Minibinder variants against an N-acetyltransferase domain-containing protein

Target, an N-acetyltransferase domain-containing protein: MPDMLVRLYALPEGRASRLGTDVTIRRALAAERRTVVAWIEERFGSLWAGEAEAALSSTPTRIHIALCKGELSGFACHDVTALGFFGPTGVDEARRGRGIGEALLFESLSAMRAAGYAYAIIGGVGPADFYARAVGAVEIPDSTPGIYADMLSPDETGT

Starting minibinder: SAFPIPDEAELDELFARELERLDILDLRAFLRAMQKILATPKIRKDPAFKRRLAVFARAFREQLERREREARAR

Predicted complex (target, then binder):
């Protein structure tokens, strides 16, 4: 999966997501760390949970969450894999198709822009067309495995 | 909320802040990403992007070289 580059200074204007009134996007609070990390681990695995835990260790936290009727429904991290990177991000399977992922993406990238980044890297993208359409991301050729080369895994056997 | 497209002076400030924030490892990662994009034929279709990206890449390269010299001098 390739990496992509985003021009944070040229994020599409007027692409503000219109979510239902039952959806809230905000930074996770430090006090929510154990709940958020456990929720991510259960649905997306230990590697993403570890990155989310790192995101929750700073003030402000480097993780946004989506709440649907008060229930945790998605997350997006920034400045965790490395400075200037967006990800990991995920939406609960039951809540997909409602624009939650796009809203988390915009909120995270907007926070990076406000922090002074001109560019962000989206690491190891699955749906390249989505990022290109949503935020004008451009594929970085020959970017696999990129920063993930020789990364330790939690268990070499996968148990 | 989206930010307006910055003018040249605002872009220079963004460059300076980003260069200060990133360490050597991050500067290398971004420089390589920019160089790879600049090397593709597809970039010719967006000359404004090509020009800005080339300016960014040059600034990143100069900052990386400066920090590497300083690290060796210690």
């Amino acid at each position: 999966m390739p990496d992509m580059l985003v021009r944070l200074y040229a994020l599409p204007e007027g692409r503000a997501s219109r979510l239902g009134t039952d959806v809230t996007i905000r930074r996770a609070l430090a006090a929510e760390r154990r709940t958020v990390v456990a929720w991510i681990e259960e649905r997306f695995g230990s590697l993403w949970a570890g990155e989310a835990e790192a995101a929750l260790s700073s003030t402000p936290t480097r993780i946004h969450i989506a709440l649907c009727k008060g229930e945790l429904s998605g997350f997006a991290c920034h400045d965790v894999t490395a400075l200037g990177f967006f990800g990991p991000t995920g939406v609960d399977e039951a809540r997909r198709g409602r624009g939650i992922g796009e809203a988390l993406l915009f909120e995270s990238l907007s926070a990076m822009r406000a922090a002074g980044y001109a560019y962000a890297i989206i690491g190891g993208v699955g749906p390249a067309d989505f990022y290109a359409r949503a935020v004008g991301a451009v594929e970085i050729p020959d970017s696999t495995p990129g920063i993930y080369a020789d990364m330790l895994s939690p268990d070499e056997t996968g148990t | 909320s989206a930010f307006p497209i910055p003018d040249e002076a605002e872009l220079d400030e963004l460059f300076a802040r980003e260069l200060e924030r990133l360490d050597i490892l991050d500067l290398r990662a971004f420089l390589r990403a920019m160089q790879k994009i600049l090397a593709t034929p597809k970039i010719r279709k967006d000359p404004a992007f090509k020009r800005r990206l080339a300016v960014f890449a040059r600034a990143f390269r100069e900052q990386l070289e400066r920090r590497e010299r300083e690290a060796r001098a210690r």

All structures and binding outcomes here were predicted by computation, and none was measured.

The first mutant carried E18V in binder helix 1, where the glutamate lay against target Y117 and A118 and hydrogen-bonded to the A118 backbone. The prediction was that E18V greatly weakened binding relative to the starting design, the initial reference. The mutant could not be placed reliably on the target, perhaps because a valine side chain cannot form that bond.

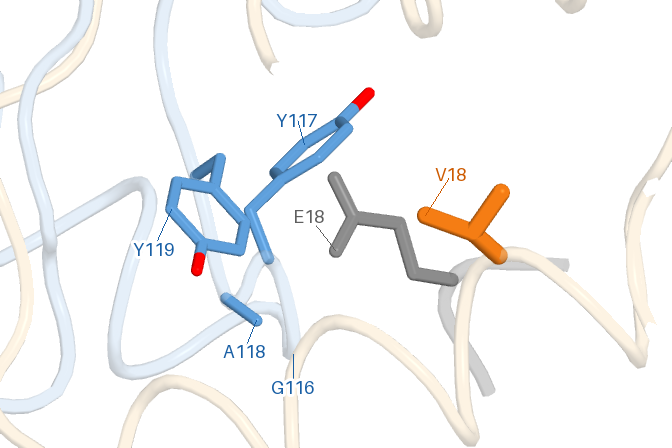
E18V overlaid on the earlier pose near target G116, Y117, A118 and Y119, with the old side chain gray, the new one orange and target residues blue. Only one of the repeated predictions is pictured each time, with dashes for its possible hydrogen bonds; the text counts only contacts that most of the models share.

E18Q replaced the same glutamate, beside target Y117 and A118, with its amide. With this edit, predicted recognition of the target improved greatly, and the mutant became the reference. Q18 kept contact with target Y117, hydrogen-bonded to the backbone of A118 and Y119, and bonded through its own backbone to that of G116. An amide can both donate and accept hydrogen bonds, which probably suited this stretch of main chain.

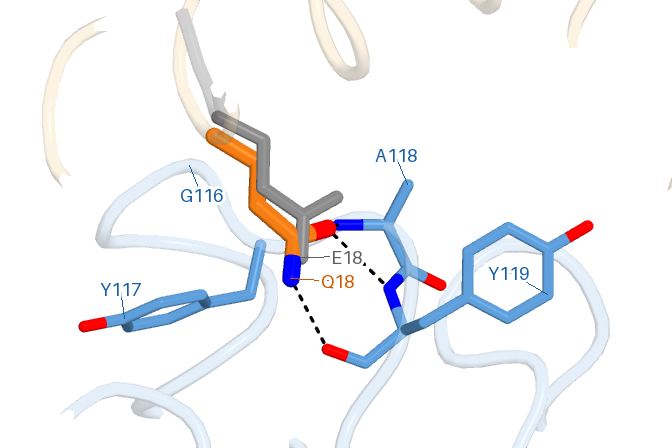
E18Q beside target G116, Y117, A118 and Y119.

L14F+K36R changed a helix 1 leucine touching target G116, Y117 and A118, and a helix 2 lysine touching target I140, P141 and the D142 backbone. This mutant was computed to bind far more weakly than the reference. R36 preserved the lysine's contacts, while F14 traded target G116 and Y117 for Y9 and R113. The ring was the likelier cause, though neither edit was tested alone.

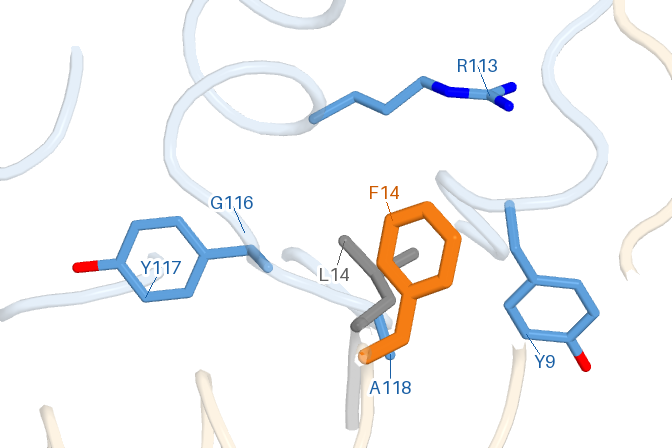
L14F with target Y9, R113, G116, Y117 and A118.

F49W enlarged a helix 4 ring that rested on target R7 and V138. Binding was expected to stay about the same, and the reference was kept. W49 retained both partners and added a hydrogen bond to target Y119, but binder F56 lost target Y9, so the changes may have cancelled out.

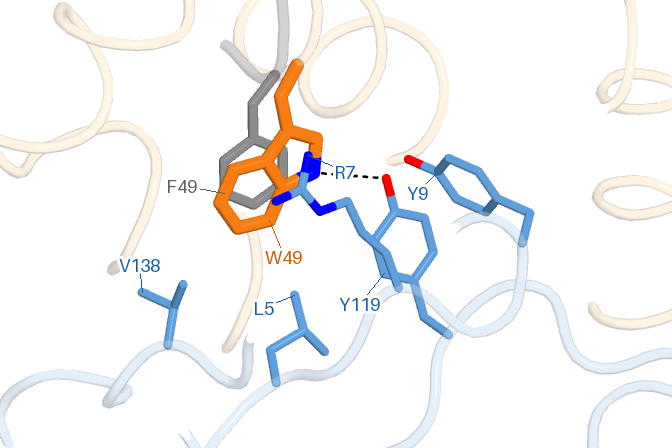
F49W among target L5, R7, Y9, Y119 and V138.

R17Q replaced a helix 1 arginine that touched target G116 and hydrogen-bonded to the A115 backbone. Modelled recognition continued essentially unaltered, and the edit was not retained. Q17 still met target G116 but lacked the hydrogen bond, suggesting that neither that bond nor the charge mattered much.

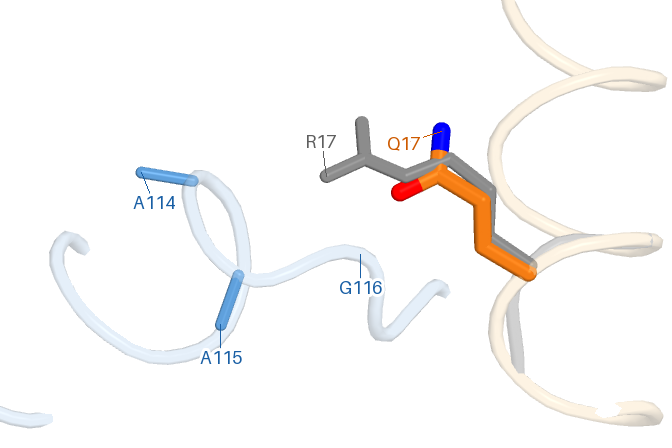
R17Q next to target A114, A115 and G116.

L22K+I37W altered a loop leucine lying on target L83 and a helix 2 isoleucine set against target L5, V138 and I140. The pair was predicted to bind far more weakly than the reference. No dependable bound structure emerged to explain why. A charge at a nonpolar contact, an oversized ring, or both could have been responsible.

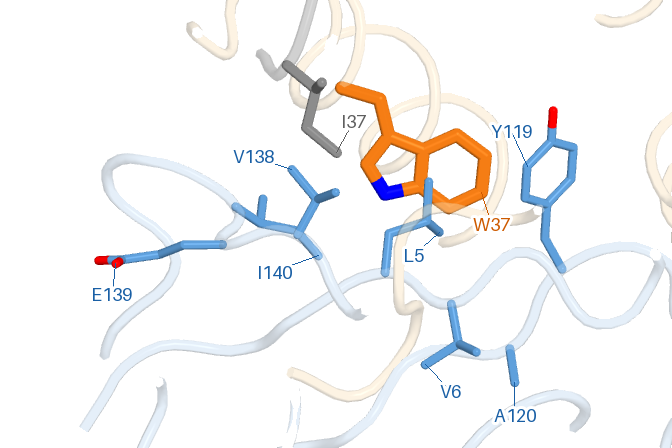
I37W overlaid on the earlier pose, near target L5, Y119, V138 and I140.

F3W changed an N-terminal loop residue that had no consistent target contact in the reference. The estimate was that F3W left binding about unchanged, and it was set aside. W3 reached target S110, R113 and A114 and hydrogen-bonded to S110. Ordering a loose end may have cost as much as these contacts returned.

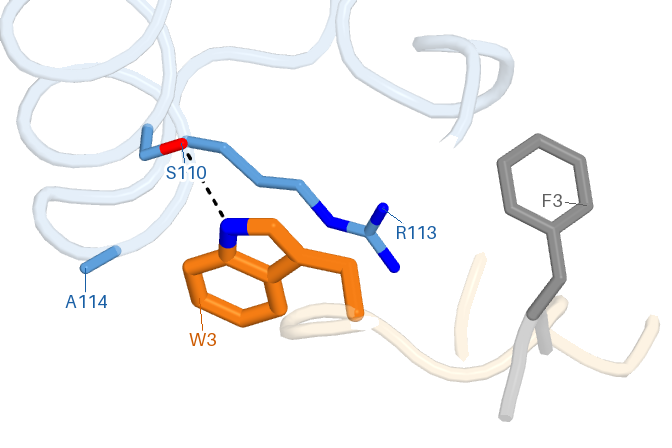
F3W near target S110, R113 and A114, with the old binder overlaid on the new pose.

Q18D put a short acid in place of the glutamine that engaged target G116 through Y119. With this edit, predicted recognition deteriorated sharply. D18 kept target Y117 and the A118 backbone bond but lost the bonds to G116 and Y119, and binder L14, R21 and F49 also lost contacts. Aspartate probably lacked both the reach and the donor group of glutamine.

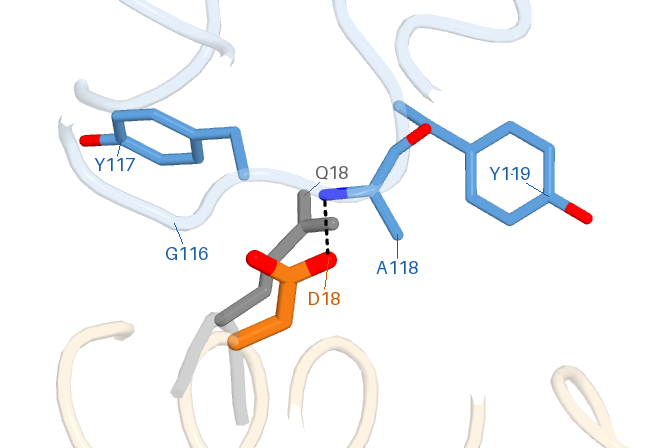
Q18D beside target G116, Y117, A118 and Y119.

A29K+R52E changed two marginal residues: binder A29 grazed target F85 and I121, and binder R52 grazed target Y9 and Y119. This mutant was computed to bind about as strongly as the reference, which stayed in place. K29 lay against target F85 and I147, and E52 hydrogen-bonded to target Y9. These gains may have been offset, since binder D46 lost its salt bridge to target R7 and binder D26 left target L83.

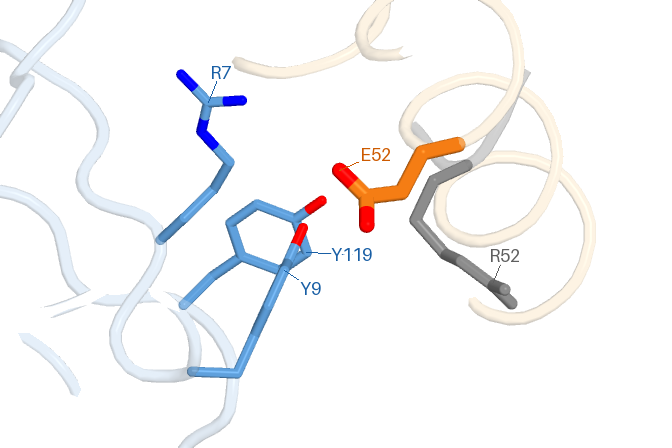
R52E with target R7, Y9 and Y119.

Q18L exchanged the glutamine bonded to the backbone of target A118 and Y119 for a nonpolar residue of similar size. The prediction was that it weakened binding severely. As with valine, no reliable placement was found, which suggested that position 18 needed hydrogen bonding as well as bulk.

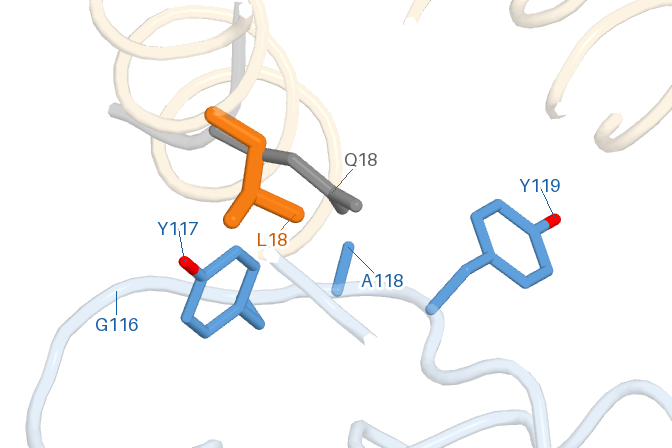
Q18L overlaid on the earlier pose, beside target G116, Y117, A118 and Y119.

L14Y placed a phenol ring where leucine touched target G116, Y117 and A118. Modelled recognition deteriorated greatly. Y14 met target R113 and G116 but gave up Y117 and A118, and binder F56 lost target Y9. The ring was probably too large to sit where leucine had.

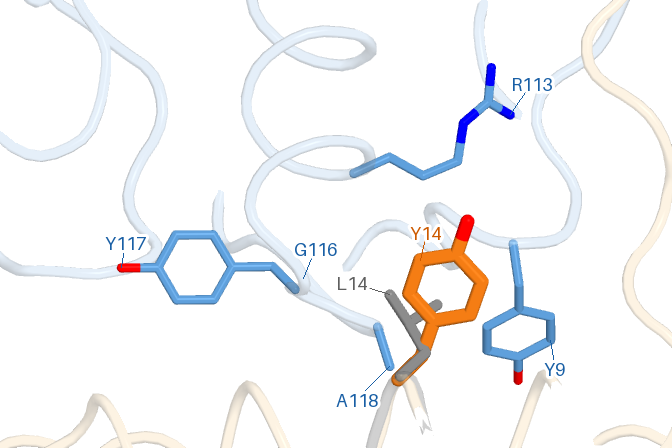
L14Y with target Y9, R113, G116, Y117 and A118.

L11F changed the helix 1 leucine that leaned on target Y9. This mutant was predicted to bind more weakly than the reference. F11 still touched target Y9, but binder F56 no longer did, and binder D26 lost target L83. The extra bulk may have shifted the binder without adding useful packing.

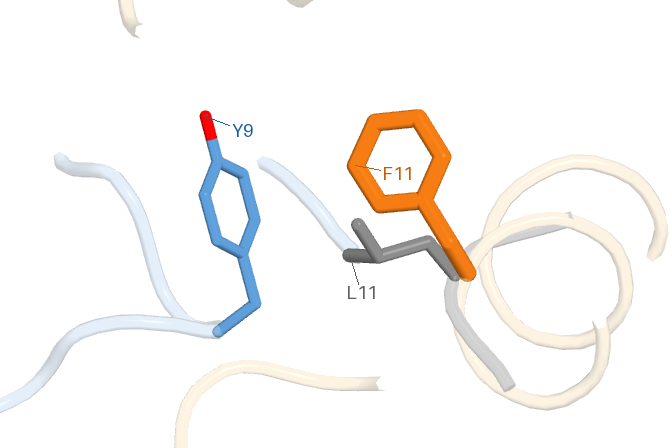
L11F next to target Y9.

R21K+F30S replaced a helix 1 arginine hydrogen-bonded to target Y117 and a helix 2 phenylalanine seated among target L5, G84, Y119, A120 and I121. The pair was expected to weaken binding. K21 stayed on target Y117, touched G116 and bonded to the A115 backbone, whereas S30 made no lasting contact. Loss of the ring was a plausible cause, but the edits were not separated.

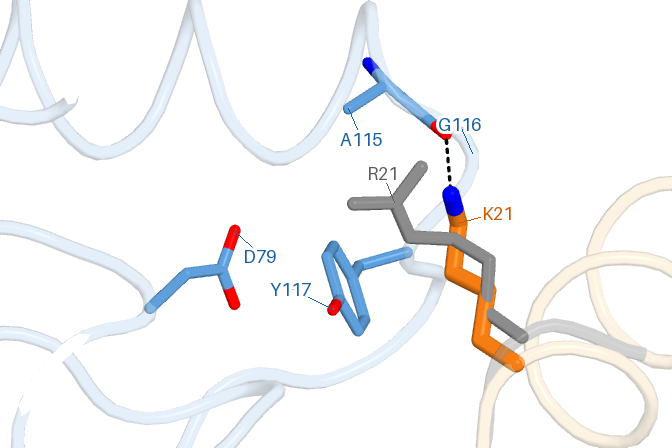
R21K near target D79, A115, G116 and Y117.

L14V shortened the leucine spanning target G116, Y117 and A118. With this edit, predicted recognition deteriorated. V14 reached only target A118, and binder R17 lost its packing against target G116. Valine appeared too short to cover this loop.

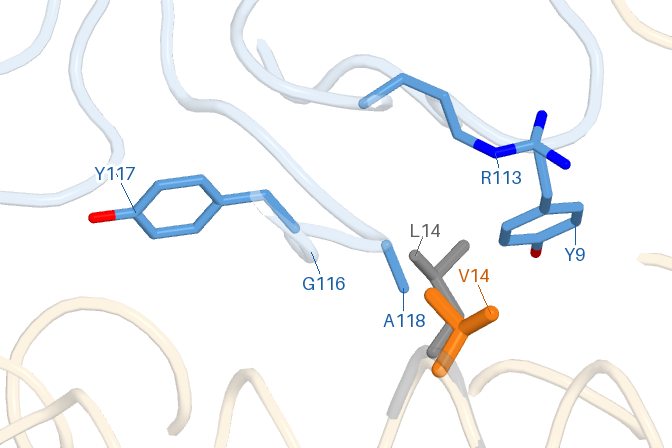
L14V with target Y9, R113, G116, Y117 and A118.

F15V trimmed a helix 1 phenylalanine that only brushed target A118. This mutant was computed to bind more strongly than the reference and replaced it, carrying F15V+E18Q forward. V15 was just as peripheral, while binder R17 and F56 lost their packing against target G116 and Y9, respectively. The contacts did not explain the gain.

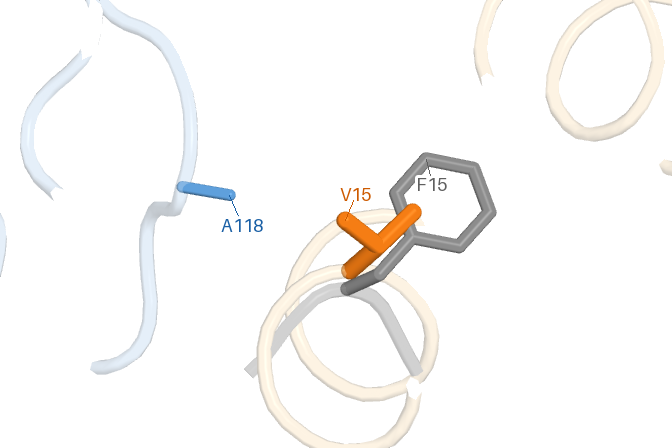
F15V next to target A118.

L14Y was then made in the V15 background, where the leucine still lay on target G116, Y117 and A118. The prediction was again that it greatly weakened binding. Y14 touched target R113 and A118 and left G116 and Y117. Shrinking its neighbour had apparently not made room for a ring.

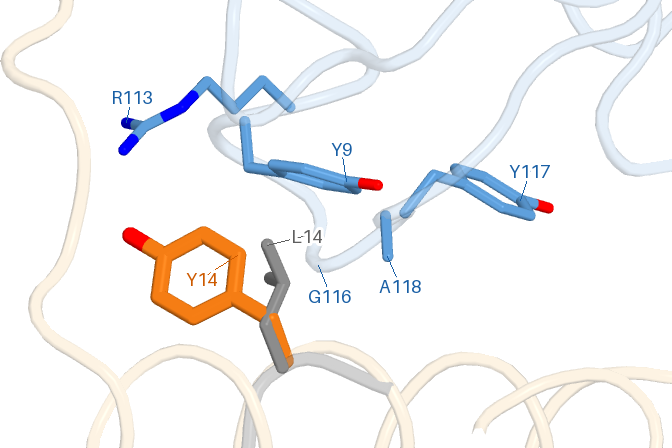
L14Y among target Y9, R113, G116, Y117 and A118.

D26A+F56D removed a helix 2 acid that skimmed target A82 and L83, and replaced a helix 4 ring resting on target Y119. With both edits, predicted recognition improved, and the mutant became the reference. A26 settled against target L83, and D56 hydrogen-bonded to target Y119. Binder F30 gained target F85, while binder K36 lost its bond to the target D142 backbone. A methyl group may have suited the leucine, and a carboxylate the tyrosine, but neither edit could be credited alone.

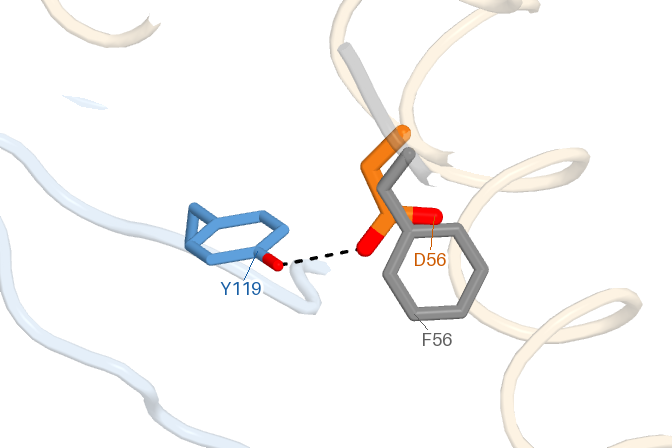
F56D next to target Y119.

The best design of the series carried F15V+E18Q+D26A+F56D and ranked far above the start, with a confidently predicted interface: SAFPIPDEAELDELVARQLERLDILALRAFLRAMQKILATPKIRKDPAFKRRLAVDARAFREQLERREREARAR

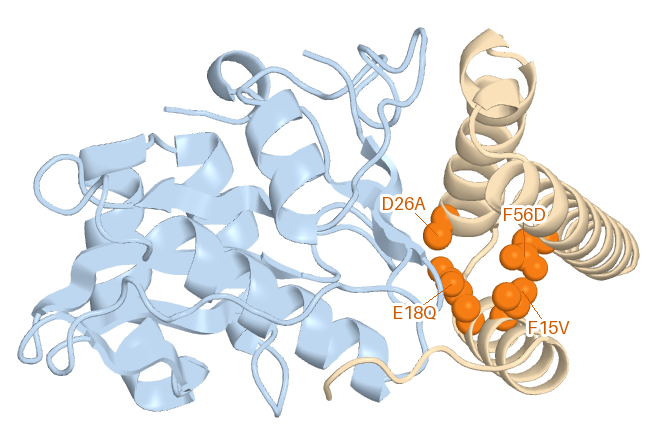
The whole final complex, with the target pale blue, the binder pale orange and side chains that differ from the start as orange spheres.

The predictions favored, above all, a close match to target G116 through Y119. Binder position 18 did best as glutamine, probably because its amide could pair with the target backbone, while glutamate, aspartate, valine and leucine were all far poorer. Position 14 favored leucine, with valine poorer and tyrosine far poorer. Leucine outranked phenylalanine at position 11, as valine did at 15, and alanine at 26 with aspartate at 56 was favored as a pair.

The rest of the modelled interface was largely nonpolar. Binder F30 sat among target L5, F85 and Y119 through I121, binder I37 on target L5, V138 and I140, and binder L22 on target L83, with a salt bridge from binder D46 to target R7. Paired edits that included positions 22, 30 or 37 fared worse, which tentatively supported keeping those side chains. Extra contacts from F3W, F49W or A29K+R52E brought no clear gain. Overall, the predictions favored keeping the amide at 18 and the nonpolar contacts around F30, and avoiding aromatic bulk at 11 and 14 or a shorter side chain at 14 or 18.